A phenylalanine at the end of a helix marks the binding site on this DsrE/DsrF-like family protein from Litorivicinus lipolyticus. The site runs from that ring, past two alanines, to a tyrosine and a proline-rich loop. The binder is a 64-residue minibinder with two helices joined by a short loop. All structures and outcomes described here come from computation, and none has been measured in an experiment.

Target sequence: MVPLQAPSFTQLSNHNFDELSALLMRADDLARASNFSPVEPVTFVLHGDEINLFKRANYGVNQSLVDLAARLDAFKVIDVRVCETWLRDNQVAVTDLPPFVELVPFGPSFQAGLARSGAIPF

Starting binder sequence: MSARELIEEAERVEREMREVMQRMMEEWKEGNLTKETYREFKREIRELLREALELEEELEEALQ

Structure prediction before any mutation:
């Protein structure tokens, strides 16, 4: 059984609202079960079209997803990392995203680095 | 505090937390939420979480 201290990260296999929402709700359920004890947050590495779900222009449609992510970030349950290369390639300014995201230069490399450092798939 | 009073206080804290979150996200939607302001909102939210967890613990003790 893997100790609760092991960091984890998302390996998103698709880029839709339902898949990301399920991962966020799973993180929320685990945090509630641990009574929000201090463990490493789940790192959500966003490096594809799923980033569009977080754009300000899409908030009206995606409010429940974005609000859940904001809450979990505030509670230190998740870290949201966004691929700067994707933003550049898609002409999305970081100011179009919520302030809880942190940029990484290249999402796939960041994700691979987490795996190499011992983080496990969420 | 009685169990009833603790439950009422926990409900107030949850309501306040929802209101703070809503205000924060409304400011972001309007383009008015900076990293500095977001940090201030997060600090307030974390304090409310801490308070909620303390009340939950006190309620468990009161029900023993």
């Amino acid at each position: 059984m893997v100790p609760l201290q092991a960091p984890s990260f998302t390996q998103l296999s698709n880029h839709n609202f339902d898949e990301l929402s399920a991962l966020l709700m799973r993180a929320d359920d685990l945090a509630r079960a641990s009574n929000f004890s201090p463990v490493e947050p789940v790192t959500f590495v966003l490096h594809g079209d799923e980033i569009n779900l977080f754009k300000r222009a899409n908030y009206g449609v995606n409010q429940s997803l974005v609000d859940l992510a904001a809450r979990l970030d505030a509670f230190k349950v998740i870290d949201v990392r966004v691929c700067e290369t994707w933003l550049r390639d898609n002409q999305v300014a970081v100011t179009d995203l919520p302030p809880f995201v942190e940029l990484v230069p290249f999402g796939p490399s960041f994700q691979a680095g987490l795996a190499r450092s011992g983080a496990i798939p969420f | 505090m009685s169990a009833r009073e603790l439950i009422e206080e926990a409900e107030r804290v949850e309501r306040e937390m929802r209101e703070v979150m809503q205000r924060m996200m409304e400011e972001w939607k309007e383009g008015n939420l900076t990293k500095e302001t977001y940090r201030e909102f997060k600090r307030e939210i974390r304090e409310l979480l801490r308070e909620a967890l303390e009340l939950e613990e006190e309620l468990e003790e009161a029900l023993q």

In the starting model, the binder's first helix places Met17 against target Phe75, Met21 against target Ala70 and Arg71, and Met25 against target Tyr59 and Ala70. Binder Trp28 lies among target Arg56, Tyr59 and the Leu97–Pro99 loop. From the second helix, Tyr38 and Lys42 make polar contacts with target Asp73, while Ile45 and Leu49 meet target Phe75. Each trial mutates the reference, meaning the best design so far, and is compared with it.

The first trial gives the Arg12→Lys + Lys29→Gly + Tyr38→Lys variant, which is predicted to bind the target better. Binder position 12 makes no lasting contact with either side chain, and Gly29 gives up most of the contact with target Tyr59. Lys38 still meets target Pro99 but lacks the tyrosine's contact with Phe100 and hydrogen bond to Asp73. The binder shifts, losing the Lys42 salt bridge to target Asp73 and bringing Glu14 onto target Phe75 and Met17 onto target Ala74. Since the mutated positions only shed contacts, the benefit may come from this reseating. The variant becomes the reference.

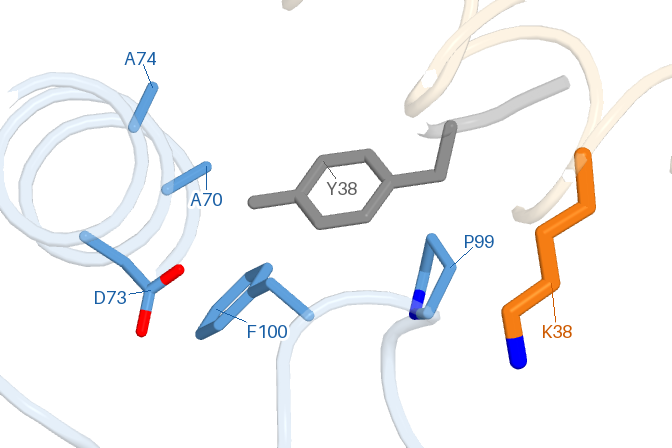
Binder Tyr38→Lys near target Asp73, Pro99 and Phe100, with the old side chain gray, the new one orange and target residues blue. Only one of the repeated predictions is pictured each time, with dashes for its possible hydrogen bonds; only those that persist from model to model count as bonds in the text.

Once Glu14→Asp + Met17→Ser + Met25→Leu is made, the predicted interaction is severely undermined. No reliable binding arrangement emerges, so only the old contacts can guide interpretation. Binder positions 14 and 17 both touch target Phe75 in the reference, and Met25 stretches across target Tyr59, Ala70 and Pro98–Phe100. Shorter side chains probably leave both regions poorly covered. The reference stands.

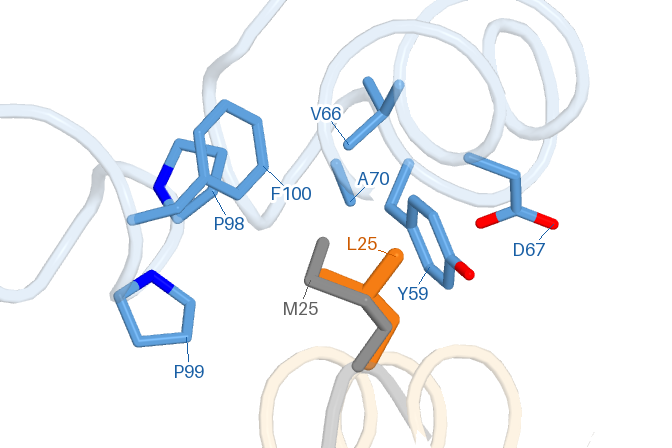
Binder Met25→Leu among target Tyr59, Ala70 and Pro98–Phe100.

With Glu14→Trp + Met25→Arg + Glu56→Thr in place, the target is expected to be engaged far worse, and again the complex cannot be modelled with confidence. Arg25 would bring a charge into the largely nonpolar patch that methionine occupies, which is a plausible cause. Trp14 also adds bulk beside target Phe75, whereas binder Glu56 has only a faint contact with target Asn35–Ser37 to lose.

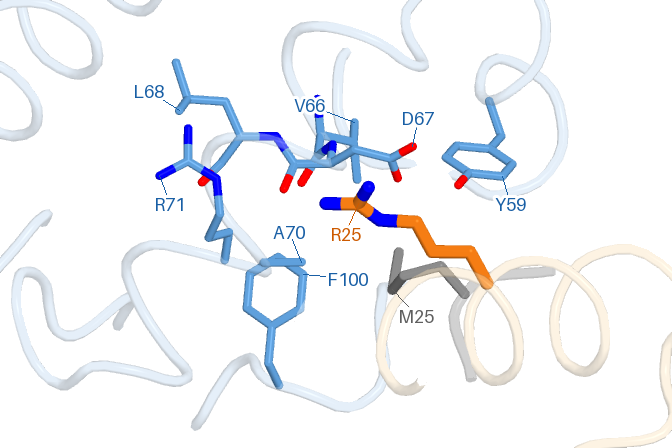
Binder Met25→Arg, overlaid on the reference pose, near target Tyr59, Ala70 and Phe100.

Variant Met25→Ile + Lys38→Gln + Ala52→Gly + Glu56→Tyr behaves in the calculations as a badly compromised binder. Ile25 keeps most of the methionine's partners but misses target Pro98. Gln38 still meets target Pro99, and Tyr56 gains target Phe36. Around target Phe75, however, Gly52 loses a light contact and binder Leu49 pulls away. Glycine also tends to destabilize a helix, so several small costs may add up.

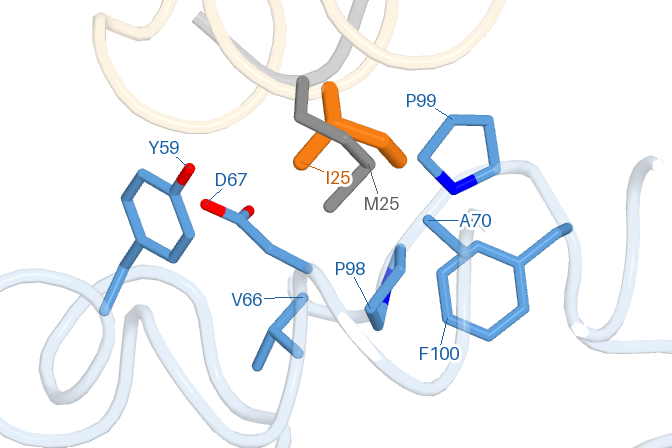
Binder Met25→Ile beside target Tyr59, Ala70 and Pro98–Phe100.

The Glu14→Leu + Lys38→His + Leu49→Val variant is predicted to bind worse. Although more hydrophobic than glutamate, Leu14 only grazes target Phe75. His38 retains target Pro99, and the shorter Val49 stays on target Phe75 while exchanging Lys76 for Ala74. Some contacts form elsewhere, but binder Met24 leaves target Pro99 and binder Trp28 loses its hydrogen bond to the backbone of target Thr95. This loosening at the loop may explain the decline.

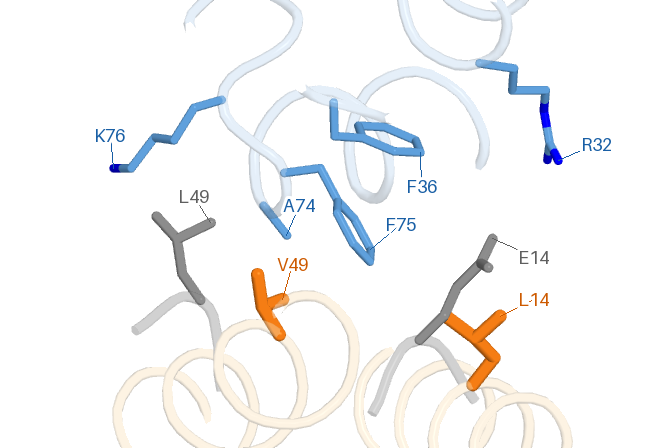
Binder Leu49→Val and Glu14→Leu around target Ala74, Phe75 and Lys76.

Once Glu14→Asp + Arg18→Ser + Lys42→Ala + Leu49→Ala is made, the modelled interaction weakens sharply. Asp14 leaves target Phe75 for a salt bridge with target Arg71, and Ser18 removes a positive charge that sat near target Arg32 and Arg71. Both changes look electrostatically helpful. Yet Ser18 hardly reaches Arg71, Ala42 loses a hydrogen bond to the backbone of target Pro99, and Ala49 only brushes target Ala74 and Phe75. Better charge pairing apparently cannot repay so much lost contact.

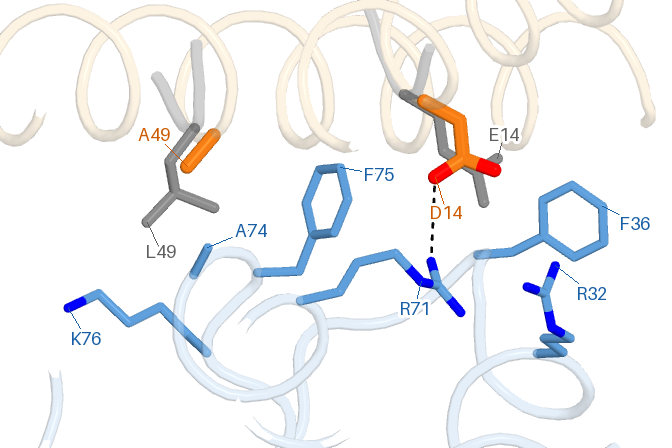
Binder Leu49→Ala and Glu14→Asp near target Arg71, Phe75 and Lys76.

With Met25→Trp + Glu56→Leu in place, the target is predicted to be engaged less well. The binder adopts a different pose, in which Leu56 has no stable partner. Trp25 keeps target Tyr59 and Pro98, leaves Ala70, Pro99 and Phe100, meets Arg56, and hydrogen bonds to the backbone of Leu97. These new partners belong to binder Trp28 in the reference, suggesting that the added ring competes for the same niche.

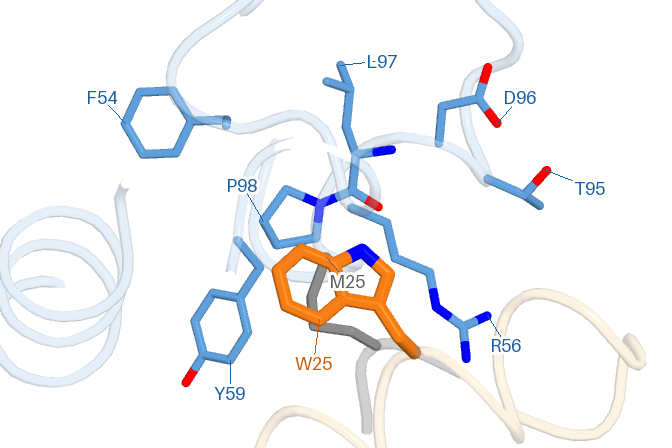
Binder Met25→Trp near target Arg56, Tyr59 and Leu97, with the old binder overlaid on the new pose.

Variant Ala52→Val + Glu56→Asp behaves computationally as a binder about equal to the reference. The old side chains only skim target Phe75 and Asn35–Ser37, respectively, and the new ones make no lasting contact. Binder Met21 meanwhile trades target Ala74 for Arg71. Little seems to be gained or lost at this edge of the interface, and the mutations are not carried forward.

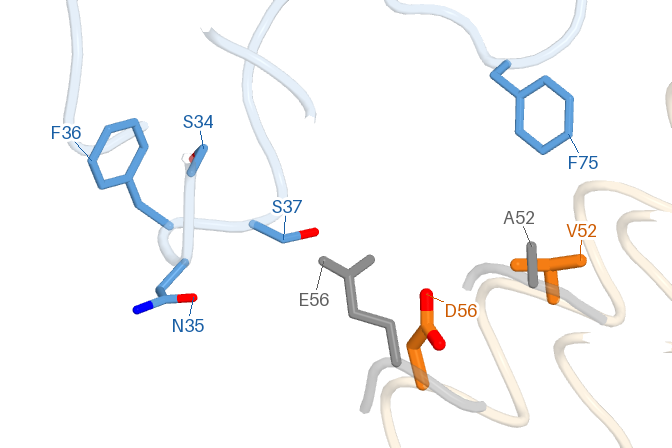
Binder Glu56→Asp and Ala52→Val near target Asn35–Ser37 and Phe75.

The Met25→Tyr + Gly31→Ser variant is predicted to bind far worse. Like the tryptophan before it, Tyr25 leaves target Ala70, Pro99 and Phe100 for Arg56 and Leu97 as the pose changes, this time hydrogen bonding to the backbone of target Phe54. In the binder's loop, Ser31 loses the glycine's slight contact with target Arg56. A rigid ring at position 25 seems unable to reproduce the fit of flexible methionine, though the loop mutation may contribute.

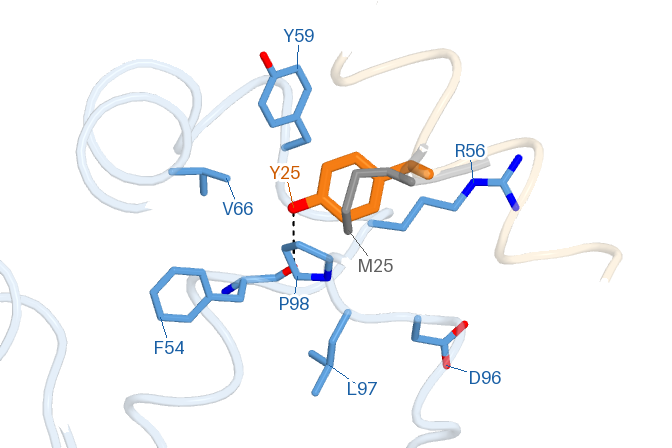
Binder Met25→Tyr near target Phe54, Arg56 and Tyr59, with the old binder overlaid on the new pose.

Once Glu14→Gln + Met17→Ile is made, the predicted interaction is strengthened. Gln14 stays against target Phe75, and Ile17 keeps target Ala74 and Phe75. The new contacts arise elsewhere: binder Arg18 settles against Phe75 and no longer crowds the like charge of target Arg71, while binder Lys42 forms a salt bridge with target Glu102. A neutral amide and a compact branched side chain may seat the helix more snugly, but their contributions cannot be separated. Both mutations enter the reference.

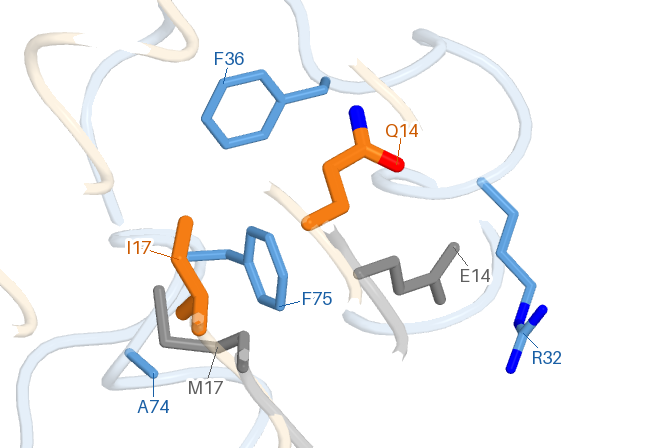
Binder Met17→Ile and Glu14→Gln beside target Ala74 and Phe75.

With Met21→Gln + Lys38→Asp + Leu49→Val in place, computed engagement of the target is much poorer. Gln21 hydrogen bonds to the backbone of target Ala70 and touches Arg71, replacing the methionine's nonpolar contact with Ala70 and Ala74. Asp38 scarcely reaches target Pro99, and Val49 moves from target Lys76 to Ala74 and Phe75. Binder Arg18 also loses target Arg71 and Phe75, and binder Met25 loses target Ala70. The new hydrogen bond probably compensates poorly for this looser packing.

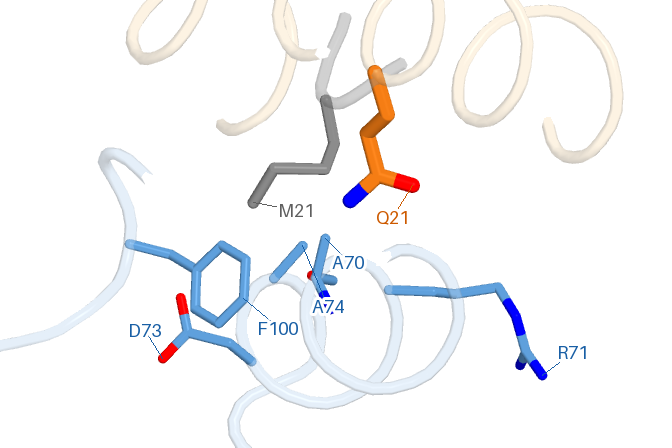
Binder Met21→Gln near target Ala70, Arg71 and Ala74.

Variant Ile17→Val + Trp28→Val + Glu56→Trp is modelled as a severely compromised binder, with no dependable placement on the target. In the reference, Trp28 spans target Lys55, Arg56, Tyr59 and Asp96–Pro99, and hydrogen bonds to the backbone of Thr95 and Leu97. Valine has neither that breadth nor a side-chain hydrogen-bond donor. This is the likeliest cause, although Val17 also offers less to target Phe75 and Trp56 adds bulk near target Phe36.

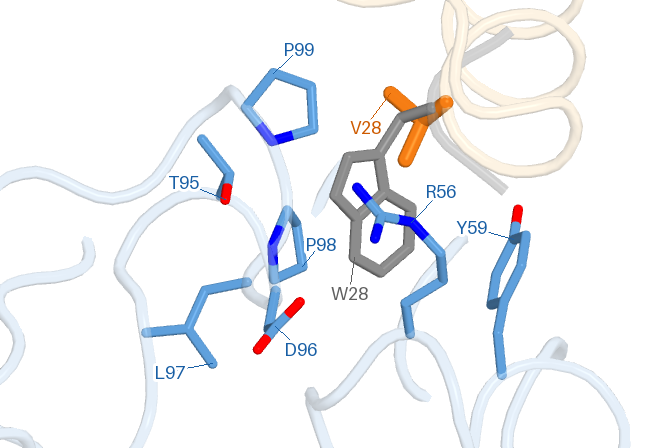
Binder Trp28→Val, overlaid on the reference pose, among target Arg56, Tyr59 and Thr95–Pro99.

The Gln14→Phe + Ile17→Leu variant is predicted to bind worse. Both new side chains touch target Phe75, as the old ones do, but Leu17 no longer reaches target Ala74. The contacts explain little beyond that. Placing one aromatic ring beside another is no guarantee of improvement, and even exchanging isoleucine for its isomer may alter the fit.

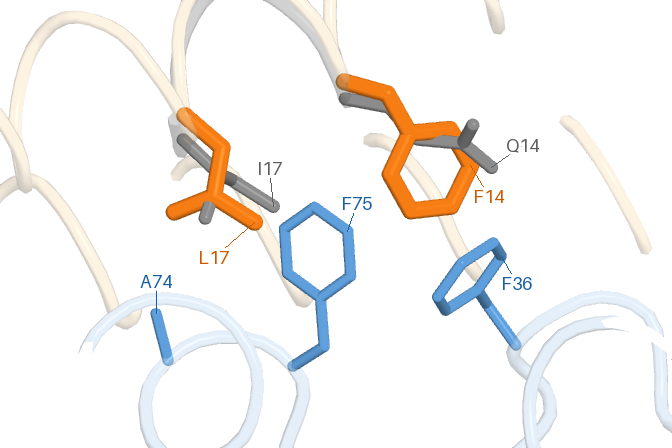
Binder Ile17→Leu and Gln14→Phe near target Phe36, Ala74 and Phe75.

Once Gln14→Phe + Arg18→Asn + Met25→Gln + Glu56→Phe is made, the interaction is expected to be greatly undermined. Phe14 touches target Phe36 as well as Phe75, but Asn18 loses target Arg71 and Phe56 remains peripheral. Gln25 retains target Ala70 and Phe100 while losing Tyr59 and Pro99. Glutamine approaches methionine in length, so its polar tip may be what suits this patch poorly.

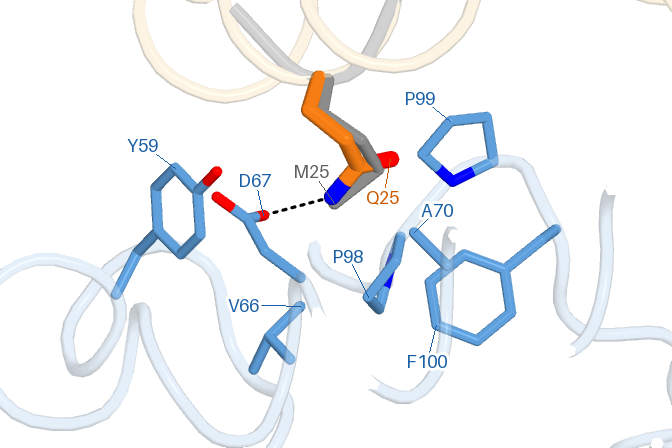
Binder Met25→Gln among target Tyr59, Ala70, Pro99 and Phe100.

With Met24→Tyr + Trp28→Val in place, the target is engaged far worse in the prediction. Tyr24 holds only a trace of the methionine's contact with target Pro99. Val28 touches target Arg56, Thr95 and Pro99 but loses the tryptophan's hydrogen bonds and its contact with Tyr59. The binder slides, drawing Gln14 and Ile17 off target Phe75. Trp28 therefore appears to help position the whole helix, although the change at position 24 may share responsibility.

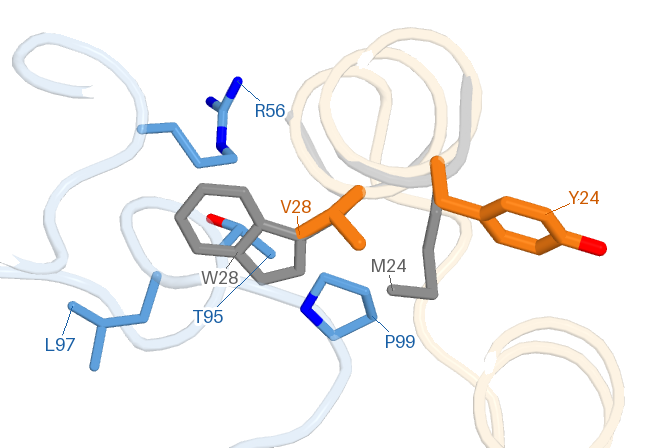
Binder Trp28→Val and Met24→Tyr near target Arg56, Thr95 and Pro99, with the old binder overlaid on the new pose.

Variant Met21→Val + Lys42→Arg + Ala52→Leu + Glu56→His behaves in the models as an improved binder. Val21 keeps a nonpolar contact with target Ala70 and exchanges Ala74 for Arg71. Arg42 preserves the salt bridge to target Glu102, though not the hydrogen bond to target Pro99. Leu52 reaches target Phe75, which neither alanine nor valine contacts firmly, while His56 rests against target Ser37 and binder Leu53 gains target Pro38. This extension along the second helix plausibly outweighs the contacts lost with target Asp96 and Pro98. All four mutations pass into the reference.

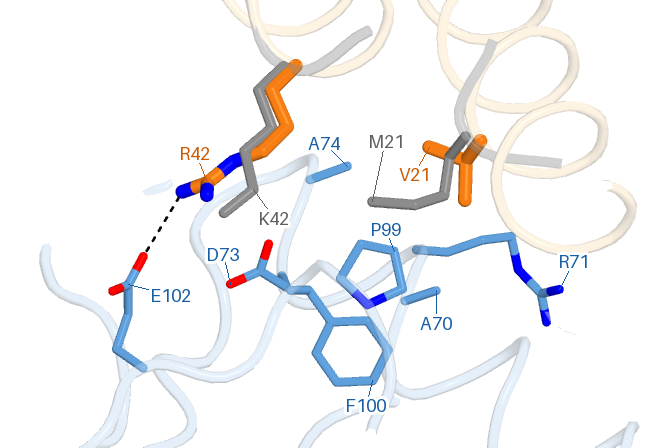
Binder Met21→Val and Lys42→Arg near target Ala70, Arg71 and Glu102.

The Ala10→Ile + Leu49→Tyr variant is predicted to bind worse. Binder position 10 stays clear of the target. Tyr49 leaves target Lys76 to contact Phe36, Arg71 and Phe75, and hydrogen bonds to Arg71. Although this looks like a richer interaction, the pose shifts and binder Gln14 and Ile17 lose target Phe75, while binder Arg18 moves to target Gln63 and Asp67. The larger ring seems to gain its contacts at the first helix's expense.

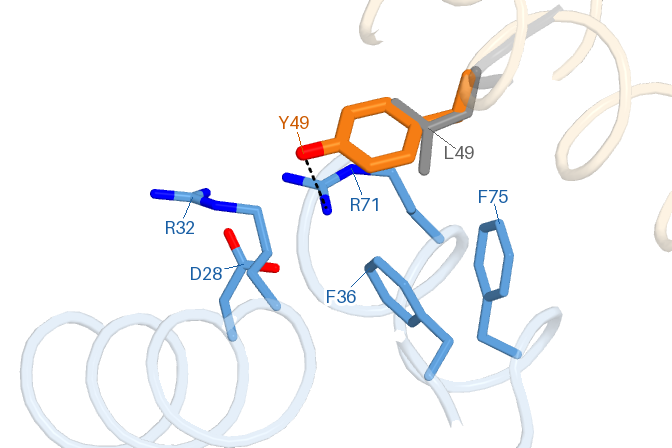
Binder Leu49→Tyr near target Phe36, Arg71 and Phe75, with the old binder overlaid on the new pose.

Once Gln14→Lys + Val21→Phe + Met24→Arg + Met25→Tyr is made, the computed interaction deteriorates greatly, and no trustworthy complex is obtained. Lys14 and Arg24 put charges at positions that face target Phe75 and Pro99. Phe21 and Tyr25 both add rings where the binder lies against target Ala70. Crowding is a reasonable inference, but no single mutation can be blamed.

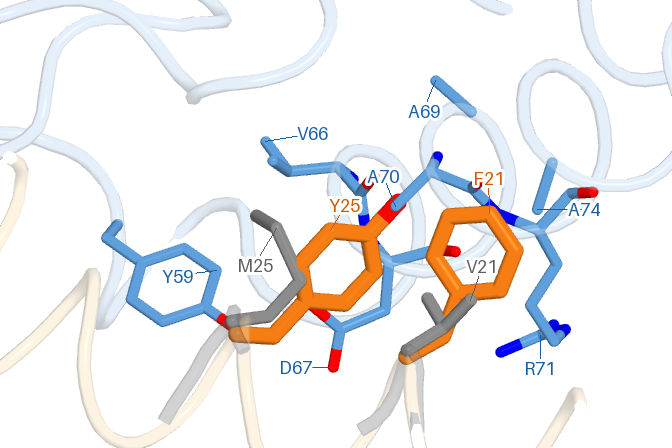
Binder Met25→Tyr and Val21→Phe, overlaid on the reference pose, near target Tyr59, Ala70 and Arg71.

With Phe41→Tyr + Leu49→Tyr in place, the target is predicted to be engaged worse. Neither ring at binder position 41 makes lasting contact with the target. Tyr49 again abandons target Lys76 for Phe36, Arg71 and Phe75, now hydrogen bonding to target Asp28 as well as Arg71, and the binder takes a different pose. A similar result with two different companion mutations, both out of contact, points to Tyr49 as the probable cause.

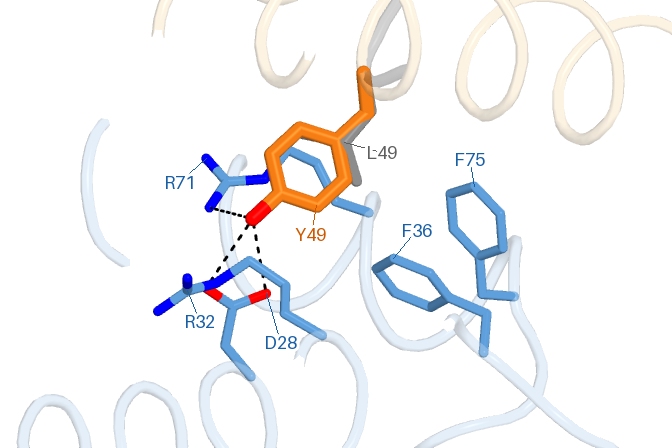
Binder Leu49→Tyr near target Asp28, Arg71 and Phe75, with the old binder overlaid on the new pose.

The best design overall is the reference established by Met21→Val + Lys42→Arg + Ala52→Leu + Glu56→His, which also carries Arg12→Lys + Lys29→Gly + Tyr38→Lys and Glu14→Gln + Met17→Ile. Its interface is modelled with confidence, and it is predicted to bind far better than the starting design.

Final binder sequence: MSARELIEEAEKVQREIREVVQRMMEEWGEGNLTKETKREFRREIRELLRELLELHEELEEALQ

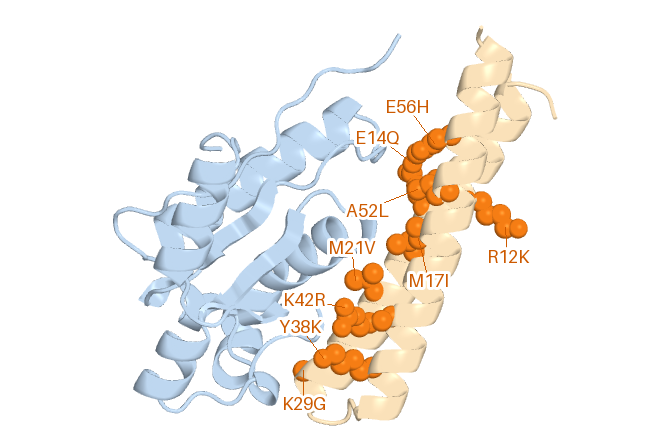
The final complex, with the target pale blue, the binder pale orange and side chains that differ from the start shown as orange spheres.

The predictions favor a binder that covers both ends of this site, with the caution that every mutation was assessed in combination. At one end, target Arg56, Tyr59 and the Thr95–Pro99 loop suit tryptophan at binder position 28, which supplies a broad ring and hydrogen bonds to the target backbone. Beside it, methionine at position 25 bridges target Tyr59, Ala70, Pro99 and Phe100. Every variant replacing it, whether with a branched, aromatic, polar or charged residue, is predicted to bind worse. Methionine at binder position 24 adds contact with target Pro99, and a modest nonpolar residue such as valine at position 21 suits target Ala70.

At the other end, the models favor surrounding target Phe75 with binder Gln14, Ile17, Arg18 and Leu52, with binder Leu49 against target Lys76 and binder His56 against target Ser37. A basic residue at binder position 42 pairs with target Glu102. The predictions argue against shrinking Trp28 or Leu49, placing aromatic rings at binder positions 14, 21, 25 or 49, and gaining a hydrogen bond or salt bridge at the cost of the surrounding packing.